The target was a bacterial thioredoxin-like fold domain-containing protein.

Target sequence: MAQRHIEVFTTGCPGCEPAVNLVHEMAGPNCQVVVRDLRSNGDATAKAAEYGITRVPAVVVDGRVAECCTGAHGPTREGLSAAGVGRC

Starting minibinder: SLIKEFKEYVKEIRKKLPEYLKEAKKVGLEEDFEDMKYNFEKIVDELERLIKEGDVDEEYFKMEFRLAKVFVRGFEVKLKRKLN

The predicted pose of the binder on its target:
Amino acid sequence: MAQRHIEVFTTGCPGCEPAVNLVHEMAGPNCQVVVRDLRSNGDATAKAAEYGITRVPAVVVDGRVAECCTGAHGPTREGLSAAGVGRC
Amino acid sequence: SLIKEFKEYVKEIRKKLPEYLKEAKKVGLEEDFEDMKYNFEKIVDELERLIKEGDVDEEYFKMEFRLAKVFVRGFEVKLKRKLN
């Protein structure tokens, strides 16, 4: 079982793809990365609402929204590292 | 009906927006409110256009309606946490 759980919320738009790709690139073999597409998955919408997500792409690490990596600026390698992506 | 449910929801949420903004300002969630409002209204405008044009695909409409609710609910959850 992965020791760190990373959720990437997306609407599947081209603007979200770089964030998804970067998270996958930085995830180690022990990180569990789940992409939650809000347009295709009802469970994703319930989790997004529960996390208080108001904008995508959004990154959640072990149940905590990585505010550095959510919104208009999108995730950066530095922000994802600080949030724990790659330290699984 | 789905369209009737959507119209009632939009009317209800739009009535709440001034109160949501006022409360957001009190607890530092103004940016979150603007994000929610932008995403909500963008989806609503699209769906209202589809209704007017008579081009409503039920599955697509349900999906977009659900997405609009997600952004509103996300803001409401964040606000509730800050108020209590």

All structures here were computed rather than measured, as was every verdict on whether an edit helped, hurt or preserved binding.

The first variant carried Arg81→His in helix 3 of the binder, where the arginine hydrogen-bonded to the backbone of target Glu50. With this edit, predicted binding came out about equal to that of the template, meaning the best design so far (here, the starting one). The histidine made no lasting contact with the target, probably because it was too short, so the arginine's bond seemed to contribute little. The edit was not kept.

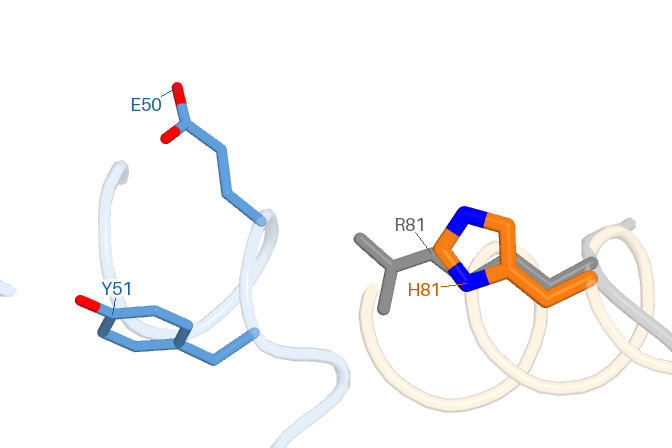
Arg81→His near target Glu50 and Tyr51, with the old side chain in gray, the new one in orange and target residues in blue. Each close-up shows one of several predicted models, with close polar atoms joined by dashes; a bond that most other predictions lack is treated as absent in the text.

Next came Asn39→Leu in helix 2 together with Arg66→Leu in helix 3. The asparagine had hydrogen-bonded to the backbone of target Thr54, and the arginine had rested against target Thr45. In the prediction, this variant seemed to bind about as strongly as the template, which stayed unchanged. Leu66 still lay against Thr45, while Leu39 only grazed target Thr54 and Arg55. Elsewhere, binder Asp35 lost its packing against Thr54, binder Asp32 gained a hydrogen bond to that residue, and binder Phe71 reached target Leu38. These gains and losses may have cancelled.

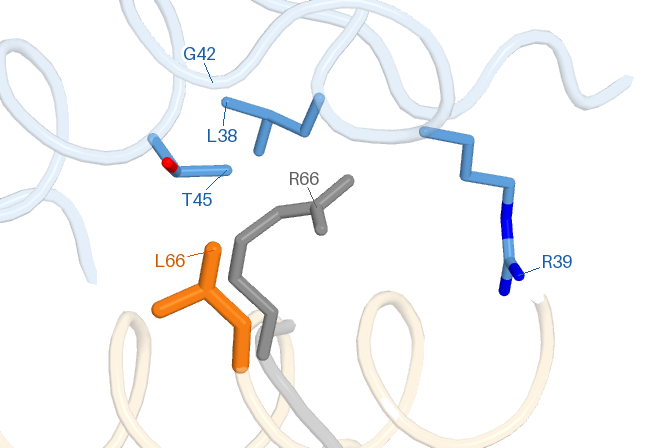
Arg66→Leu with target Leu38, Arg39, Gly42 and Thr45.

Met63→Gln changed a helix 3 residue that leaned on target Arg39. The computed verdict was that it seemed not to matter for binding, and it was left out. Glutamine leaned on the same arginine, which suggested that a flexible side chain of similar length could supply this contact even with a polar tip.

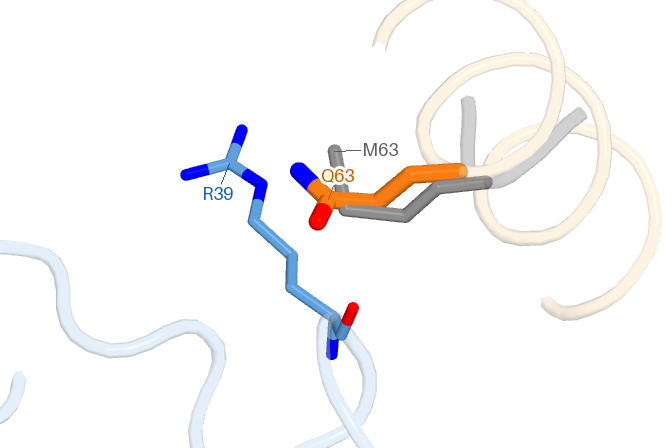
Met63→Gln beside target Arg39.

Another variant combined Leu67→Thr and Arg81→Leu, both in helix 3. Binder Leu67 had sat against Leu38 and Arg39 in a target loop, while Arg81 had its bond to the backbone of target Glu50. Introduced into this binder, the pair was a predicted setback for binding and was dropped. The variant could not be placed reliably on the target, so there were no new contacts to read. Since the Arg81 bond had already looked dispensable, I suspected that the small, polar threonine failed to replace leucine's hydrophobic packing, but neither edit was tested alone.

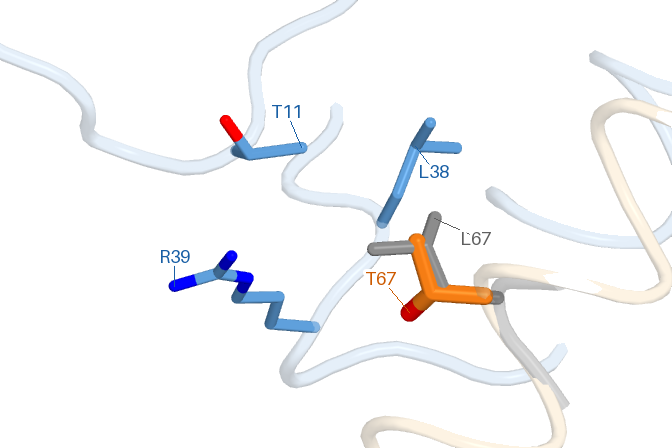
Leu67→Thr with target Thr11, Leu38 and Arg39.

Val70→Ile enlarged a helix 3 side chain that touched Thr45 on a target helix. With isoleucine there, modelled binding came out weaker than for the template, so valine stayed. No trustworthy bound arrangement emerged. One plausible reading was that the two helices approached too closely at this spot to accommodate an extra carbon.

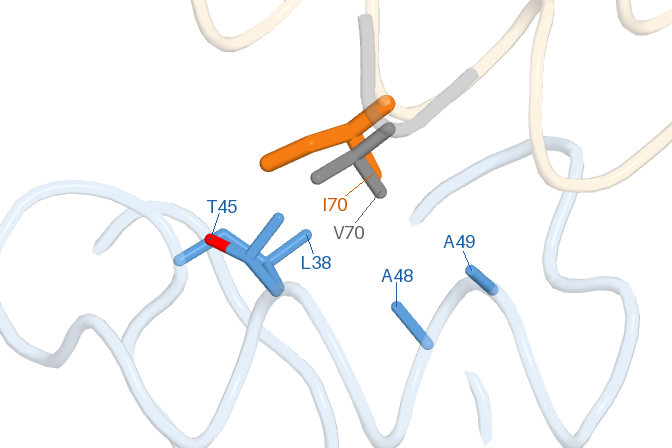
Val70→Ile with target Leu38, Thr45, Ala48 and Ala49.

Asp32→Lys in helix 2 was tried with Val77→Thr in helix 3. The aspartate had only brushed target Thr54, and the valine had made similarly faint contact with target Ala49 and Glu50. Set against the template, the variant was found to have superior predicted binding. Lys32 formed a salt bridge with target Glu67. Thr77 hydrogen-bonded to the backbone of Ala49 and settled against target Gly52, which binder Lys78 now touched too. Both edits made chemical sense: one offered a positive charge to an acidic residue, and the other offered a hydroxyl to the backbone while preserving valine's shape. Their contributions could not be separated, and both went into the new template.

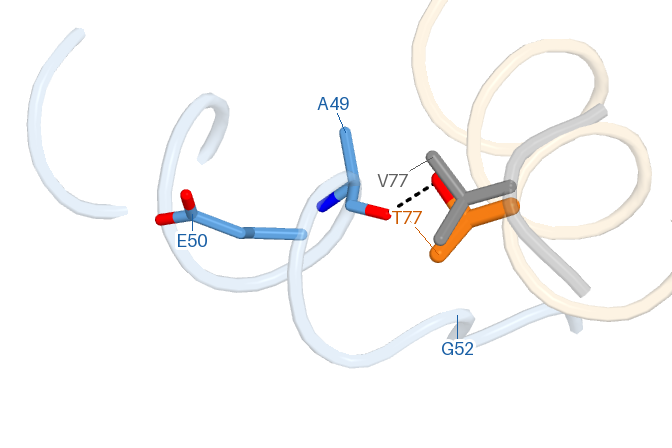
Val77→Thr with target Ala49, Glu50 and Gly52.

On that background, Met36→Lys and Met63→Phe were made together. Binder Met36, in helix 2, had lain against target Thr54, and Met63 against target Arg39. The bottom line was much poorer predicted binding, and neither edit was kept. Without a dependable model of the complex, the cause remained uncertain. Lysine may have put a charge where nonpolar packing was needed, or the rigid phenyl ring may have fitted badly where a flexible chain had served.

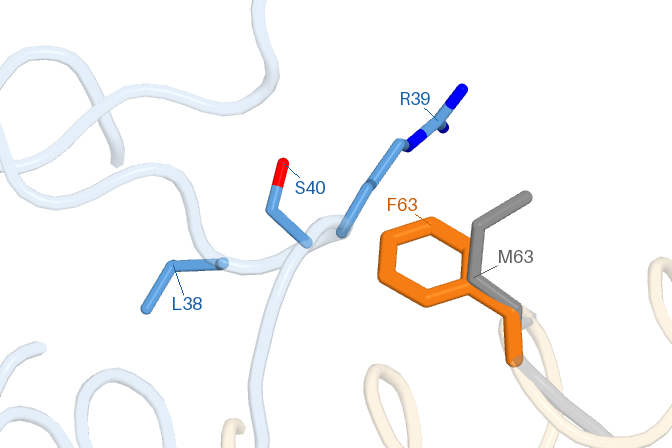
Met63→Phe, with the variant laid onto the earlier design's pose, near target Leu38, Arg39 and Ser40.

Glu64→Leu and Phe71→Leu were then paired in helix 3. The glutamate had formed a salt bridge with target Arg39, and the aromatic ring had covered Thr54, Arg55 and Val56 in a target loop. With these edits, computed binding came out far weaker than for the template, and they were discarded. The binder had no convincing position on the target. Leucine could supply neither glutamate's charge nor phenylalanine's broad face, so either loss, or both, could have been responsible.

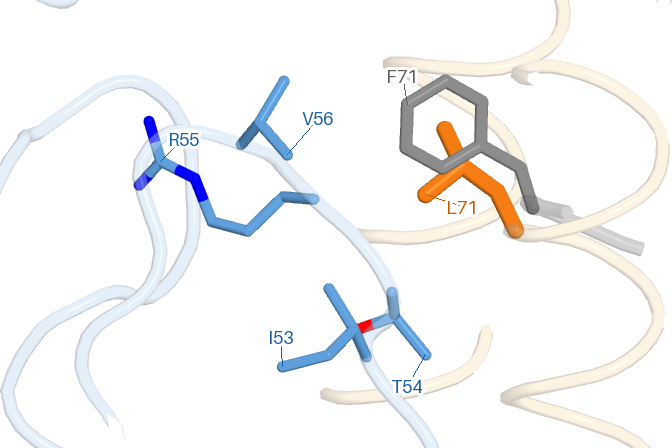
Phe71→Leu with target Ile53, Thr54, Arg55 and Val56.

Leu67→Trp replaced the binder leucine that, in this template, nestled among target Thr11, Leu38 and Arg39. The variant was predicted to bind far less strongly than the template, and leucine was retained. No reliable complex was obtained, but the bulky indole was probably too large for the space. Together with the earlier threonine-containing variant, this pointed to a preference for a medium-sized hydrophobic side chain.

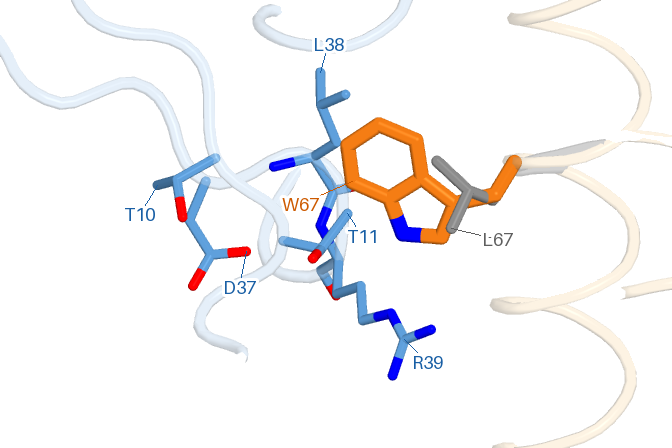
Leu67→Trp, with the variant laid onto the earlier design's pose, near target Thr10, Thr11, Asp37, Leu38 and Arg39.

Met63→Arg returned to the binder methionine resting on target Arg39. By the prediction, the edit seemed to make no real difference to binding, so the template stood. The new arginine hardly touched Arg39, as might be expected of like charges. That the contact could fade without a clear penalty suggested it was a minor one.

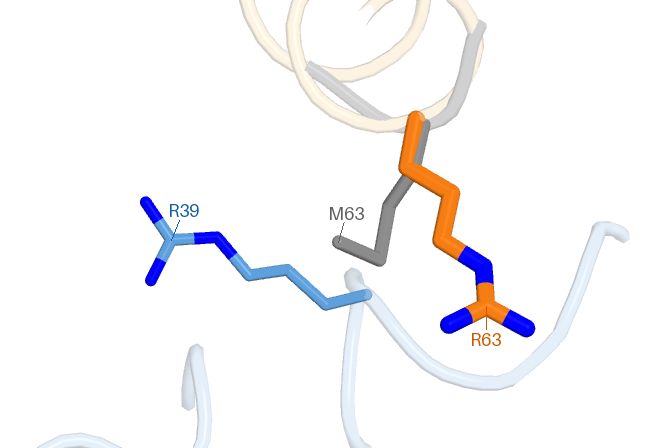
Met63→Arg beside target Arg39.

Val70→Thr swapped a methyl group for a hydroxyl on the binder residue next to target Thr45. Introduced into this binder, it was a predicted improvement for binding and became part of the template. Threonine touched Thr45 just as valine had, so the contacts did not explain the gain. Given the isoleucine result, my inference was that this position had room for a valine-sized residue and preferred a somewhat polar one.

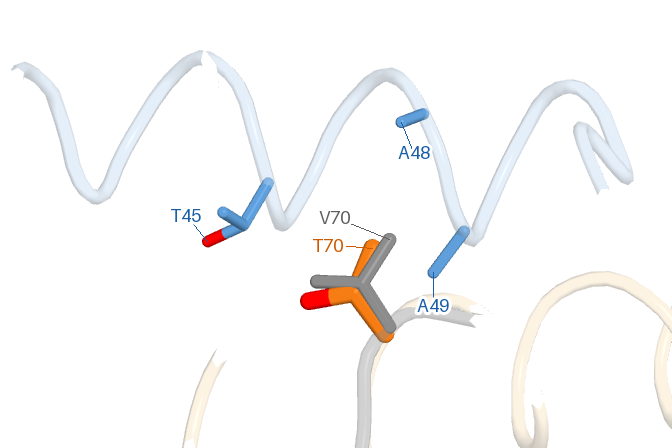
Val70→Thr with target Thr45, Ala48 and Ala49.

Phe75→Asn altered a helix 3 residue that only skimmed target Thr54. When the variant was set against the template, its modelled binding was far inferior, and it was rejected. It could not be positioned on the target with confidence. So faint a contact hardly accounted for so large a drop. The ring may instead have braced the binder's own helices, a job that a small, polar asparagine, which also favors helices less, would do poorly.

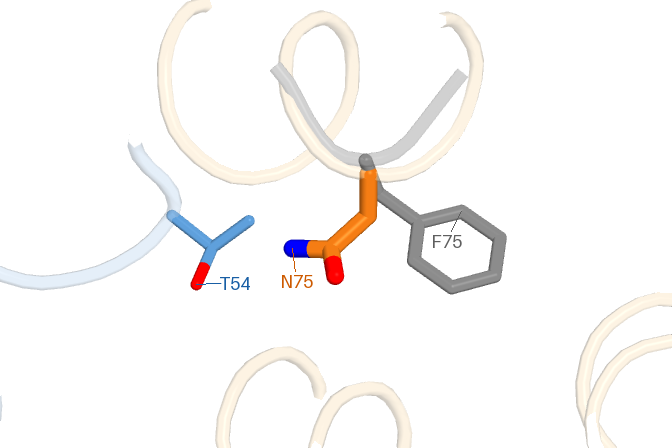
Phe75→Asn near target Thr54.

Asn39→His changed the binder side chain that hydrogen-bonded to the backbone of target Thr54. The upshot was poorer predicted binding, and asparagine stayed. Histidine lay against target Arg55 without making that bond, and binder Met36 lost its packing on Thr54. The missing hydrogen bond was probably not the whole story, because the earlier variant containing Leu39 had also lacked it and held level. The ring may have disturbed neighboring packing, without the compensating contacts seen in that variant.

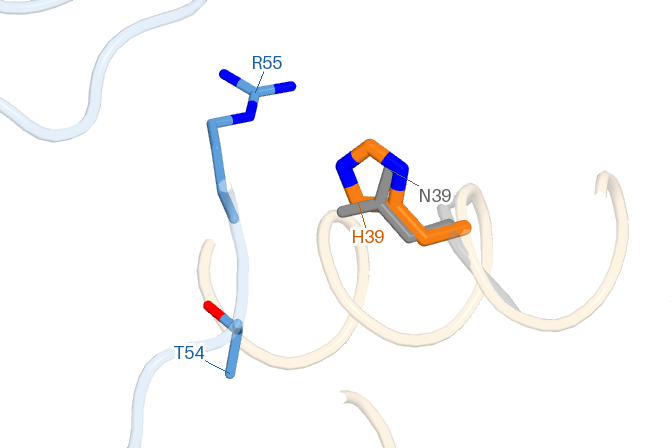
Asn39→His with target Thr54 and Arg55.

Lys32→Asp, which restored the starting residue, was combined with Met36→Leu. The lysine had been paired with target Glu67, and the methionine had rested on target Thr54. With both edits, predicted binding came out weaker than for the template, which was retained. Asp32 hydrogen-bonded to Thr54 but put its negative charge near Glu67, while Leu36 scarcely reached Thr54. Binder Lys78 also slipped off target Gly52. In return, binder Glu31 gained a salt bridge to target Arg55, and binder Arg81 bonded to the backbone of target Tyr51. Charge repulsion and looser packing plausibly outweighed those gains, though the blame could not be assigned to one edit.

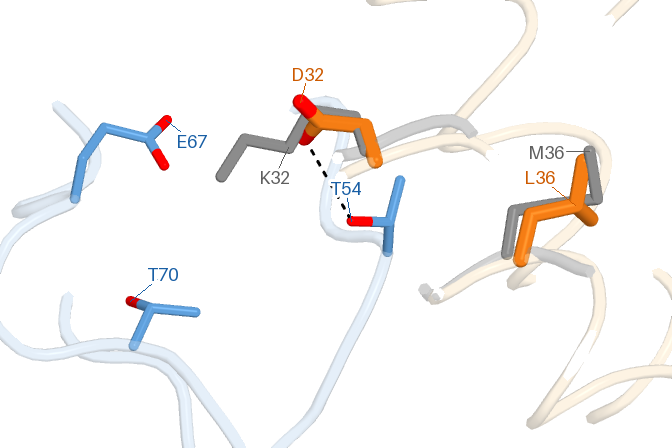
Lys32→Asp and Met36→Leu with target Thr54, Glu67 and Thr70.

Asp35→Ser replaced a helix 2 residue that lay against target Thr54 and Arg55 and formed a salt bridge with the latter. In the model, the variant seemed to bind about as strongly as the template, and it was not carried forward. Serine hydrogen-bonded to Thr54, including its backbone, and to Arg55, while binder Thr77 shifted its packing from target Gly52 to Glu50. The new hydrogen bonds apparently made up for the salt bridge, so a negative charge did not look essential here.

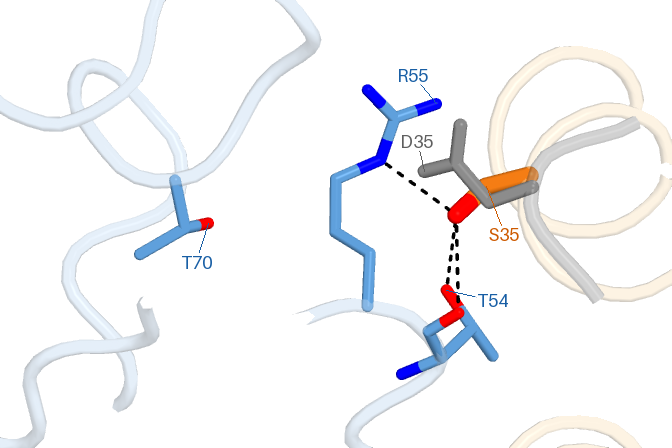
Asp35→Ser with target Thr54, Arg55 and Thr70.

Lys78→Arg changed a helix 3 residue that touched target Gly52 and formed a salt bridge with target Glu67. The computed verdict was that it seemed to help binding, and the variant became the template. Arginine preserved those interactions and added a hydrogen bond to the backbone of Gly52. The likely advantage was its broad guanidinium group, which can donate hydrogen bonds in several directions and so engage a carboxylate and a backbone carbonyl at once.

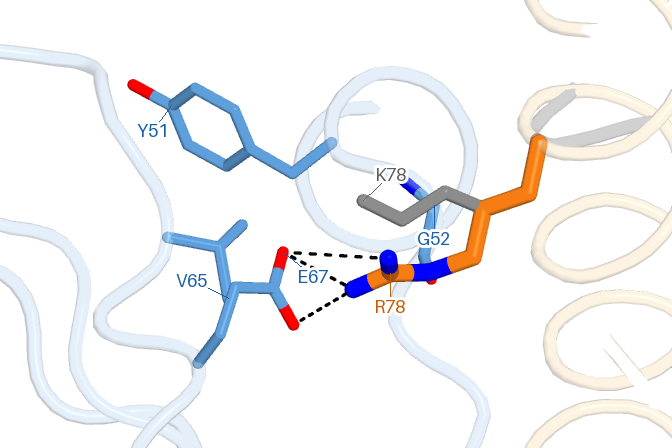
Lys78→Arg with target Tyr51, Gly52, Val65 and Glu67.

Met63→Arg was also tried alongside Arg66→Lys. The old binder side chains had leaned on target Arg39 and Thr45, respectively. Introduced together, the edits were a neutral change for predicted binding and were not adopted. Each new residue leaned on the same partner as its predecessor, suggesting that these contacts could be made by a range of long, flexible side chains.

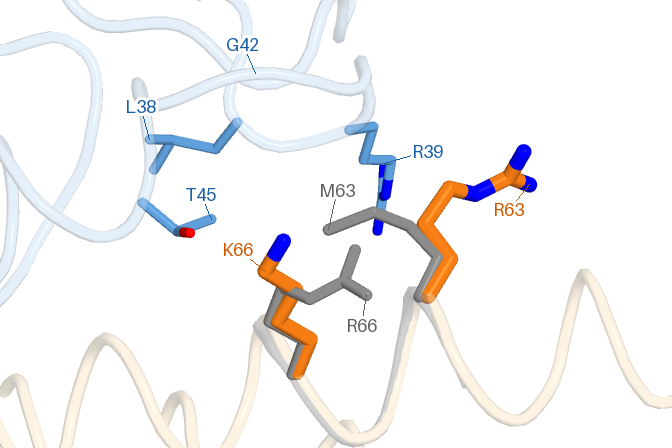
Arg66→Lys and Met63→Arg with target Leu38, Arg39, Gly42 and Thr45.

The best design overall was therefore the template carrying Asp32→Lys, Val70→Thr, Val77→Thr and Lys78→Arg. Its predicted binding was far better than that of the starting design, and its interface was modelled with confidence.

Final sequence: SLIKEFKEYVKEIRKKLPEYLKEAKKVGLEEKFEDMKYNFEKIVDELERLIKEGDVDEEYFKMEFRLAKTFVRGFETRLKRKLN

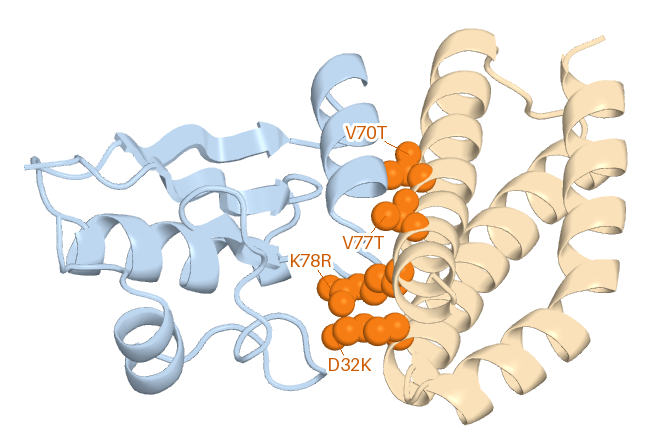
The whole final complex, with the target in pale blue, the binder in pale orange and the side chains that differ from the start as orange spheres.

For this target, the predictions favored positive charge near its Glu67 and hydrogen-bond donors facing its backbone at Ala49 and Gly52. Binder Lys32 and Arg78 both paired with Glu67, and in the final model Lys32 also hydrogen-bonded to target Thr70. Binder Thr77 and Arg78 supplied the backbone bonds. Arginine at 78 earned its place in isolation, whereas Lys32 and Thr77 earned theirs as a pair. Opposite target Thr45, binder position 70 did best with a small, polar threonine and worse with isoleucine.

The predictions also favored preserving the binder's hydrophobic center: Leu67 against target Thr11, Leu38 and Arg39, Phe71 across target Thr54 to Val56, Met36 on target Thr54, and Phe75 as a probable internal support. Beside these, they favored keeping binder Asn39 at the Thr54 backbone and binder Glu64 opposite target Arg39, although the evidence for Met36, Glu64 and Phe71 came only from paired edits. Binder positions 35, 63, 66 and 81 accepted some substitutions without benefit. The choices to avoid, as modelled, were extra bulk at binder positions 67 and 70, histidine at 39, asparagine at 75, and probably an acidic side chain near target Glu67.